Let me begin with an 82-residue minibinder and its target, a transcriptional regulator of the AfsR/SARP family from Actinomycetes.

The starting design: MSKKILIEIIANLMEVFYPNKEEVIKKDLETKSKEELEEILEDMLIYVMENGSKYHEVFGVFDKIREEVREFYQEFIDERYR

The target: MRFGVLGPLGVWTAEGEPVAVPEAKVRALLAVLLAHDGPVPTDRLVDDLWGAEPPGNPTNTVQTKVSQLRRAIGRELVTRGPAGYALAADADAVDAHRFRRLVAQARATG

Predicted complex (target, then binder):
């Protein structure tokens, strides 16, 4: 699974086939997980997704959006631990993380 | 910046628009001069800064990513036109 956030949000299989994430808030959840390096606590997810206007039951709403994301991209890619939810993707599977690595490489050699 | 690193950065930026085309893109980029690659990178960085993800619900998160691209763009321009 490969992910892009430098342009429009994009998800593809390793073979290059697009993967649909149809609901806007589920896409936003994916984007938050992609932008963070490591687990994101549920309260931070609520803040990132809704800001000052959280839903009536924020923890339950996050759980529902996580379940929808897992159906779209695979259960194994969205992990939960004591520190929160994380995307279990290789850093090189995410274009922003590759960009950071390549830029660091350019600065070190150049 | 080396030609190899230029090609890697350009191919990474192009992936969102041309998924699963990395090998074809890299082979084409390898035929170009370093100056041509620098022009392409400049154009791609401008494009990403102007057309990156604009998902409103996570605006602050994407602002950080855009800031990182803008910082690299400025470093690249300063070096190129020094």
């Amino acid at each position: 699974m490969r992910f892009g956030v430098l342009g429009p949000l994009g998800v593809w299989t390793a073979e290059g086939e697009p993967v649909a994430v149809p609901e806007a808030k589920v896409r936003a959840l994916l984007a938050v997980l992609l932008a963070h390096d490591g687990p994101v606590p549920t309260d931070r997810l609520v803040d990132d997704l809704w800001g000052a206007e959280p839903p009536g039951n924020p923890t339950n709403t996050v759980q529902t959006k996580v379940s929808q994301l897992r159906r779209a991209i695979g259960r194994e890619l969205v992990t939960r631990g004591p520190a929160g939810y994380a995307l279990a993707a290789d850093a090189d599977a995410v274009d922003a993380h590759r960009f950071r690595r390549l830029v660091a490489q350019a600065r070190a050699t150049g | 910046m080396s030609k190899k690193i230029l090609i890697e950065i350009i191919a990474n930026l192009m992936e969102v628009f041309y998924p699963n085309k990395e090998e074809v893109i890299k082979k084409d980029l390898e035929t170009k001069s370093k100056e041509e690659l620098e022009e392409i990178l400049e154009d791609m960085l401008i494009y990403v800064m102007e057309n990156g993800s604009k998902y409103h619900e996570v605006f602050g998160v994407f602002d950080k990513i855009r800031e990182e691209v803008r910082e690299f763009y400025q470093e690249f321009i300063d070096e190129r036109y020094r």

Every structure and binding effect I describe was predicted by computation, not measured.

The binder's first helix lay along the target, with I5, I9 and L13 against the stretch from target F99 to A106. Binder L45, from the third helix, and V69 and F72, from the fourth, also gathered around F99. Between those two helices, a binder loop laid V58 and F62 on target V5, A28, A31 and V32. Binder E15, E68 and E75 paired with target arginines. We will compare each mutant with the reference, the best design up to that point.

## S53F

Binder S53, in that loop, shared a backbone hydrogen bond with target G7. What S53F did to predicted binding was reduce it sharply. The mutant could not be placed reliably on the target. Perhaps so close a backbone approach left no room for a ring.

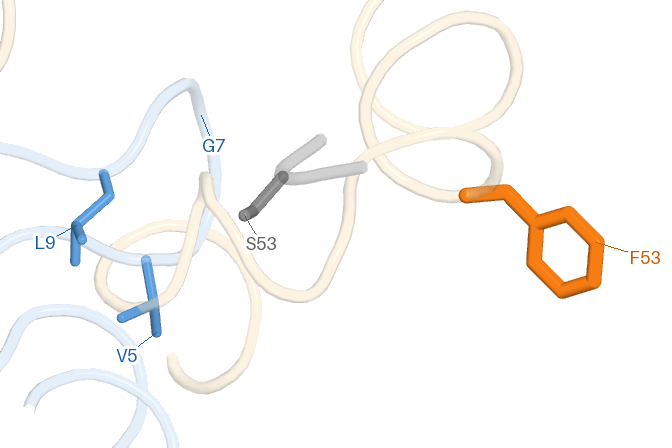
S53F overlaid on the earlier pose, with the old side chain gray, the new one orange, and target V5, G7 and L9 blue. Throughout, dashed lines are the polar contacts of just the one model drawn; the discussion ignores those that don't recur across predictions.

## I5L

Binder I5, early in the first helix, rested on target A106. I5L left modelled binding about as it was. Leucine touched target Q105 and A106, apparently an even hydrophobic trade, and the starting design remained the reference.

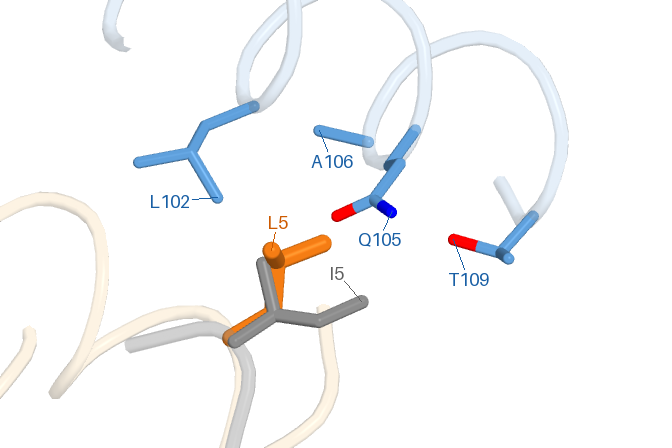
I5L beside target L102, Q105, A106 and T109.

## K54E

Binder K54, in the loop, had no lasting contact with the target. Next to the reference, K54E was predicted to bind better, and it became the new reference. Glutamate found no steady partner either, and binder V16 eased off target G7, so the contacts did not explain the gain.

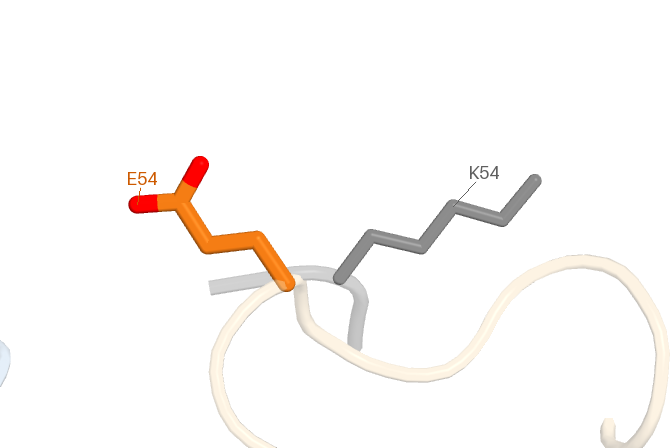
K54E, with no target residue near enough to draw.

## S53F with E54 present

Now the loop serine near target G7 became phenylalanine again, this time beside binder E54. In the model, S53F seemed to strongly disfavor complex formation. Again no reliable placement emerged, suggesting that the ring fitted poorly whichever charge sat next door.

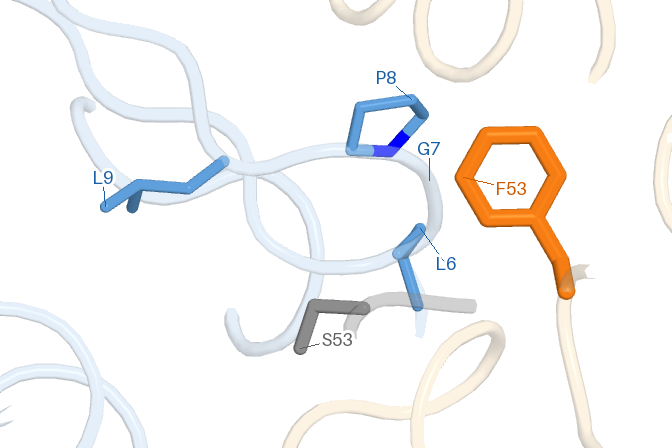
S53F overlaid on the earlier pose, with target L6, G7, P8 and L9.

## N12F and V69Y

Binder N12 hydrogen-bonded to target R98 and the D95 backbone, while binder V69 leaned on F99. For N12F with V69Y, the computed call was far worse. F12 spread across target L6, D95, R98, F99 and L102 without those bonds, and Y69 still met F99. Binder V16 and F17 gained contacts, but I9 and L13 lost F99, and E8 lost L102. The added bulk may have displaced the first helix, though I cannot blame either mutation alone.

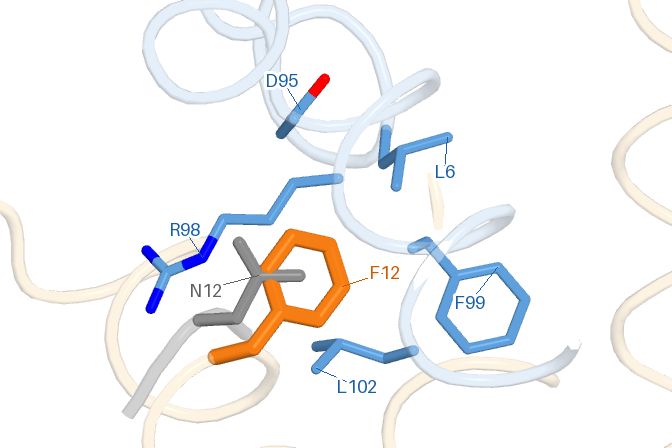
N12F among target L6, D95, R98, F99 and L102.

## I5L and E75Q

Binder I5 lay against target Q105 and A106, and binder E75 formed a salt bridge with R107. Together, I5L and E75Q reduced predicted binding. Leucine kept the same partners, while glutamine held R107 by a hydrogen bond. Since I5L alone had been neutral earlier, the lost charge was the likelier cause.

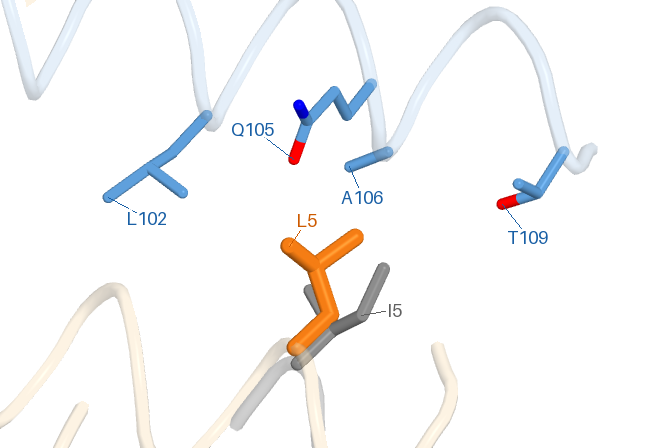
I5L near target L102, Q105, A106 and T109.

## I65G

Binder I65, in the fourth helix, nestled against target A35 and A96. I65G weakened modelled binding. Glycine made no steady contact, and binder F62 also lost A35, although V16 and F59 picked up target W12 and A28. Removing the side chain probably left a gap and may have loosened the helix.

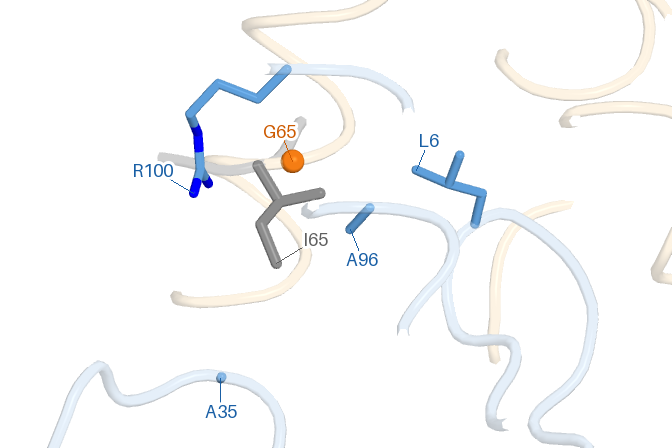
I65G with target L6, A35, A96 and R100.

## Y55H

Binder Y55, in the loop, sat on target A28. Next to the reference, Y55H was expected to bind about equally well, and it was not kept. Histidine only grazed target L9, so the tyrosine's packing may have contributed little at this stage.

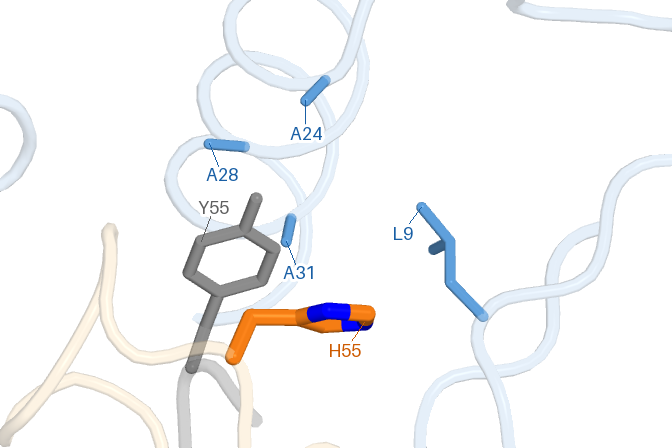
Y55H with target L9, A24, A28 and A31.

## L45F and V69P

Binder L45 and V69 both pressed on target F99. L45F with V69P seemed, by prediction, to disfavor the complex heavily, and no trustworthy arrangement emerged. Proline could have disrupted the fourth helix, or phenylalanine could have crowded F99; this mutant could not separate the two.

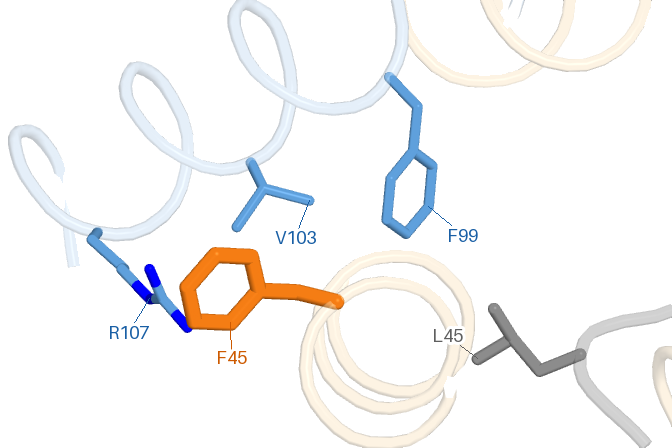
L45F overlaid on the earlier pose, with target F99, V103 and R107.

## N12T and V16A

Back in the binder's first helix, N12 hydrogen-bonded to target D95 and R98, while V16 merely brushed G7, P8, W12 and D95. For N12T with V16A, the predicted call was better, and both joined K54E in the reference.

T12 gave up the hydrogen bonds but fitted against target D95, R98 and F99, and A16 met L6. Binder F17 settled onto target G7 and P8, while binder N20 lost its packing with target E15. Smaller side chains may have let the helix seat more closely, but the credit belonged to the pair.

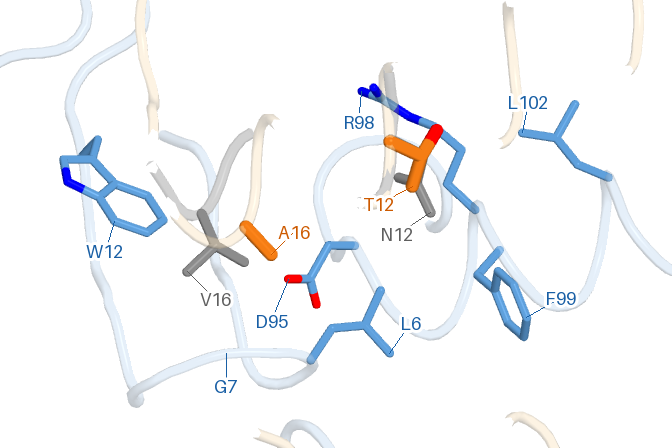
N12T and V16A with target L6, G7, W12, D95, R98, F99 and L102.

## L13I and E75D

Binder L13 touched target F99, and binder E75 paired with R107. What L13I with E75D did to computed binding was reduce it. Aspartate kept the salt bridge, whereas isoleucine scarcely reached F99. Looser packing was a plausible cause, though the shorter acid might also have mattered.

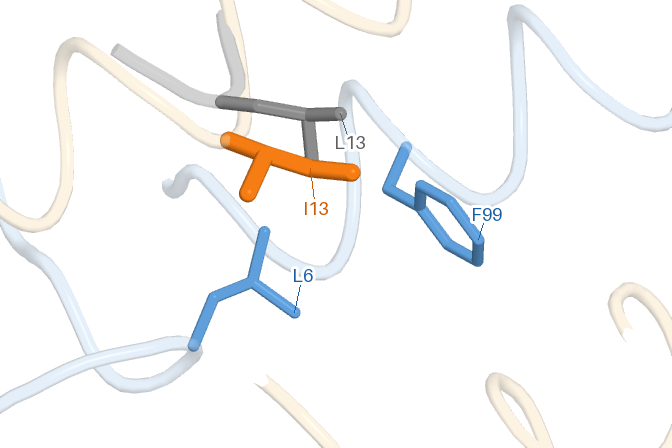
L13I beside target L6 and F99.

## I65R

We return to binder I65, against target A35 and A96. I65R left predicted binding essentially unchanged and was not kept. Arginine hydrogen-bonded to the target's A35 backbone and formed a salt bridge with D37, but it approached the positive R100, against which binder E68 no longer packed. Gains and losses presumably cancelled.

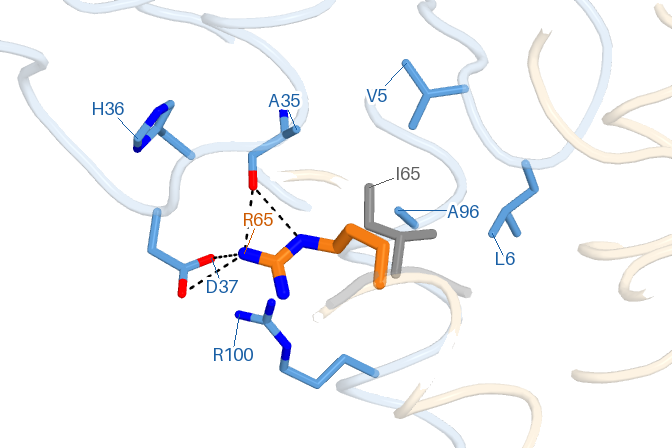
I65R among target A35, H36, D37, A96 and R100.

## A16G

Binder A16 now rested on target L6. The A16G mutant was modelled to bind about as well as the reference, so alanine stayed. Glycine skimmed target P8 and W12. Binder T12 and S53 gained hydrogen bonds to target R98 and G7, and binder E22 switched from R98 to R2. These adjustments may have offset the missing methyl group.

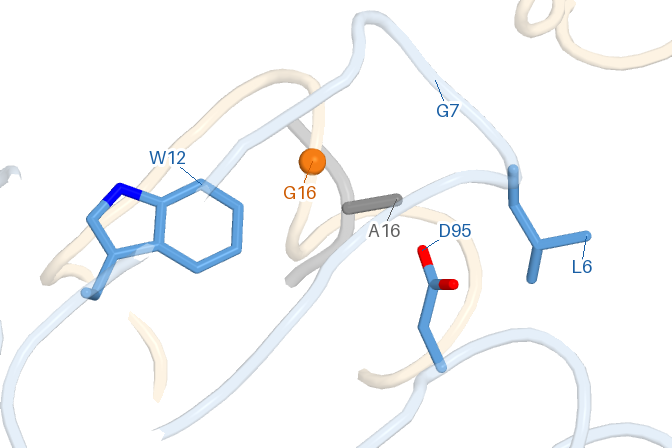
A16G with target L6, G7, W12 and D95.

## E57V

Binder E57, in the loop, made only glancing contact with target K25, A28, D48 and L49. In the prediction, E57V seemed to disfavor complex formation. Valine just brushed D48. A loose attraction to K25 may have been lost, but such faint contacts explained little.

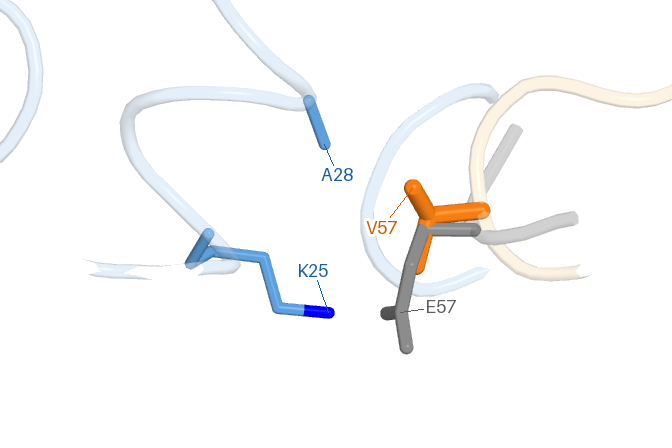
E57V near target K25 and A28.

## E15L

Binder E15, in the first helix, formed salt bridges with target R2 and R98. For E15L, the computed call was better, and the mutation entered the reference. Leucine lost both bridges and hardly touched R2, so the contacts did not account for this. Exposed salt bridges often contribute little, and leucine's preference for helices may have helped.

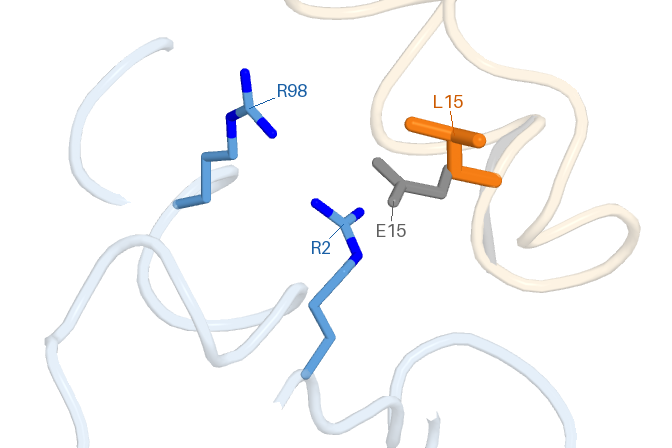
E15L beside target R2 and R98.

## I77V

Binder I77, in the fourth helix, had no regular partner on the target. I77V did essentially nothing to predicted binding and was not kept. Valine had no partner either, so the trimmed carbon probably lay outside the interface.

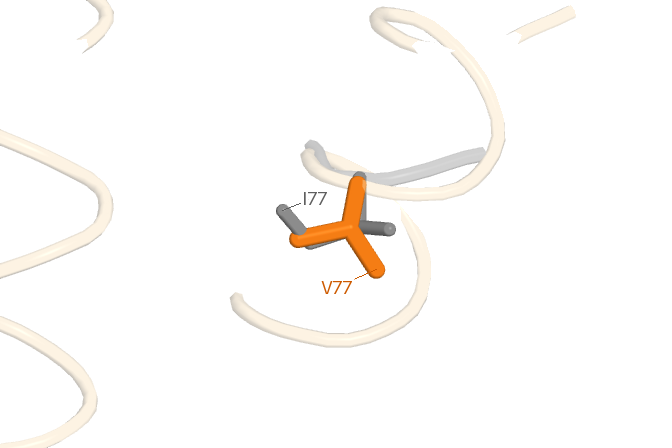
I77V, with no target residue close enough to show.

## L15K

Binder L15 lay just within reach of target R2. L15K weakened modelled binding. Lysine brought a positive charge near target R2 and R98, while binder Y55 lost a hydrogen bond to R27 and V61 lost contact with V32. Repulsion was a likely cause, although charge alone could not explain why leucine had also outdone glutamate.

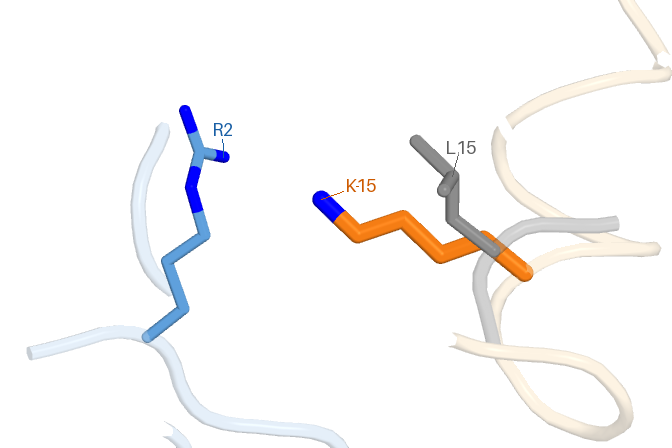
L15K beside target R2.

## V69I

Binder V69 leaned on target F99. Next to the reference, V69I was predicted to bind about equally well and was not kept. Isoleucine held F99 and reached target L6, while binder Y55 lost its hydrogen bond to R27. The site apparently had room for one more carbon without rewarding it.

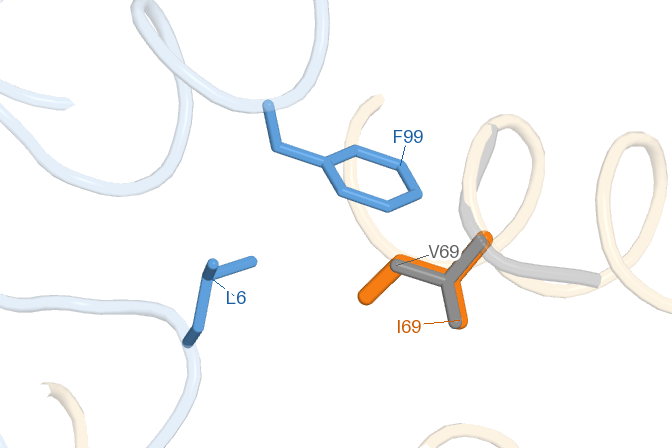
V69I with target L6 and F99.

## What this target wanted

The best design carried N12T, E15L, V16A and K54E, and it was predicted to bind far better than the start, with a confidently modelled interface.

Its sequence: MSKKILIEIIATLMLAFYPNKEEVIKKDLETKSKEELEEILEDMLIYVMENGSEYHEVFGVFDKIREEVREFYQEFIDERYR

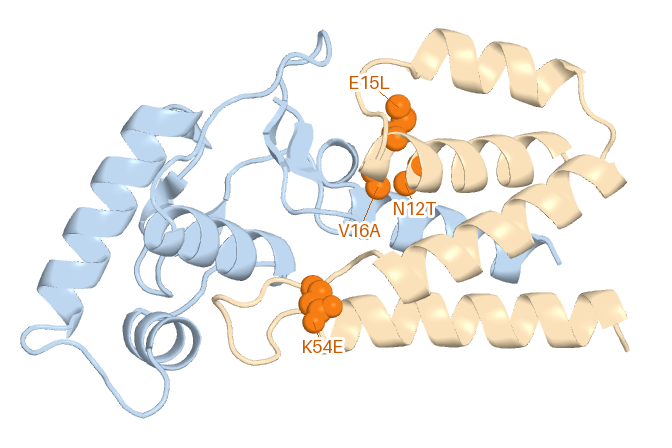
The final complex, with the target pale blue, the binder pale orange and the side chains changed from the start as orange spheres.

So what should you take away? The predictions favored a hydrophobic cradle for target F99, built from binder I9, L13, L45, V69 and F72. Beside it, they favored the small pair T12 and A16, with F17 lying on target G7 and P8; glycine also served at 16. In the binder's loop, they preferred serine to phenylalanine at 53, close to the target backbone, and glutamates at 54 and 57, while V58, V61 and F62 covered the target's alanines and valines. Binder position 65 seemed to need a substantial side chain, either isoleucine or arginine, and position 75 probably benefited from an acid facing target R107.

The predictions argued against glycine at binder 65, valine at 57 and lysine at 15, and against the paired mutations that brought new rings or a proline around target F99. Nor did they reward every salt bridge: at binder position 15, beside two target arginines, they favored a neutral leucine.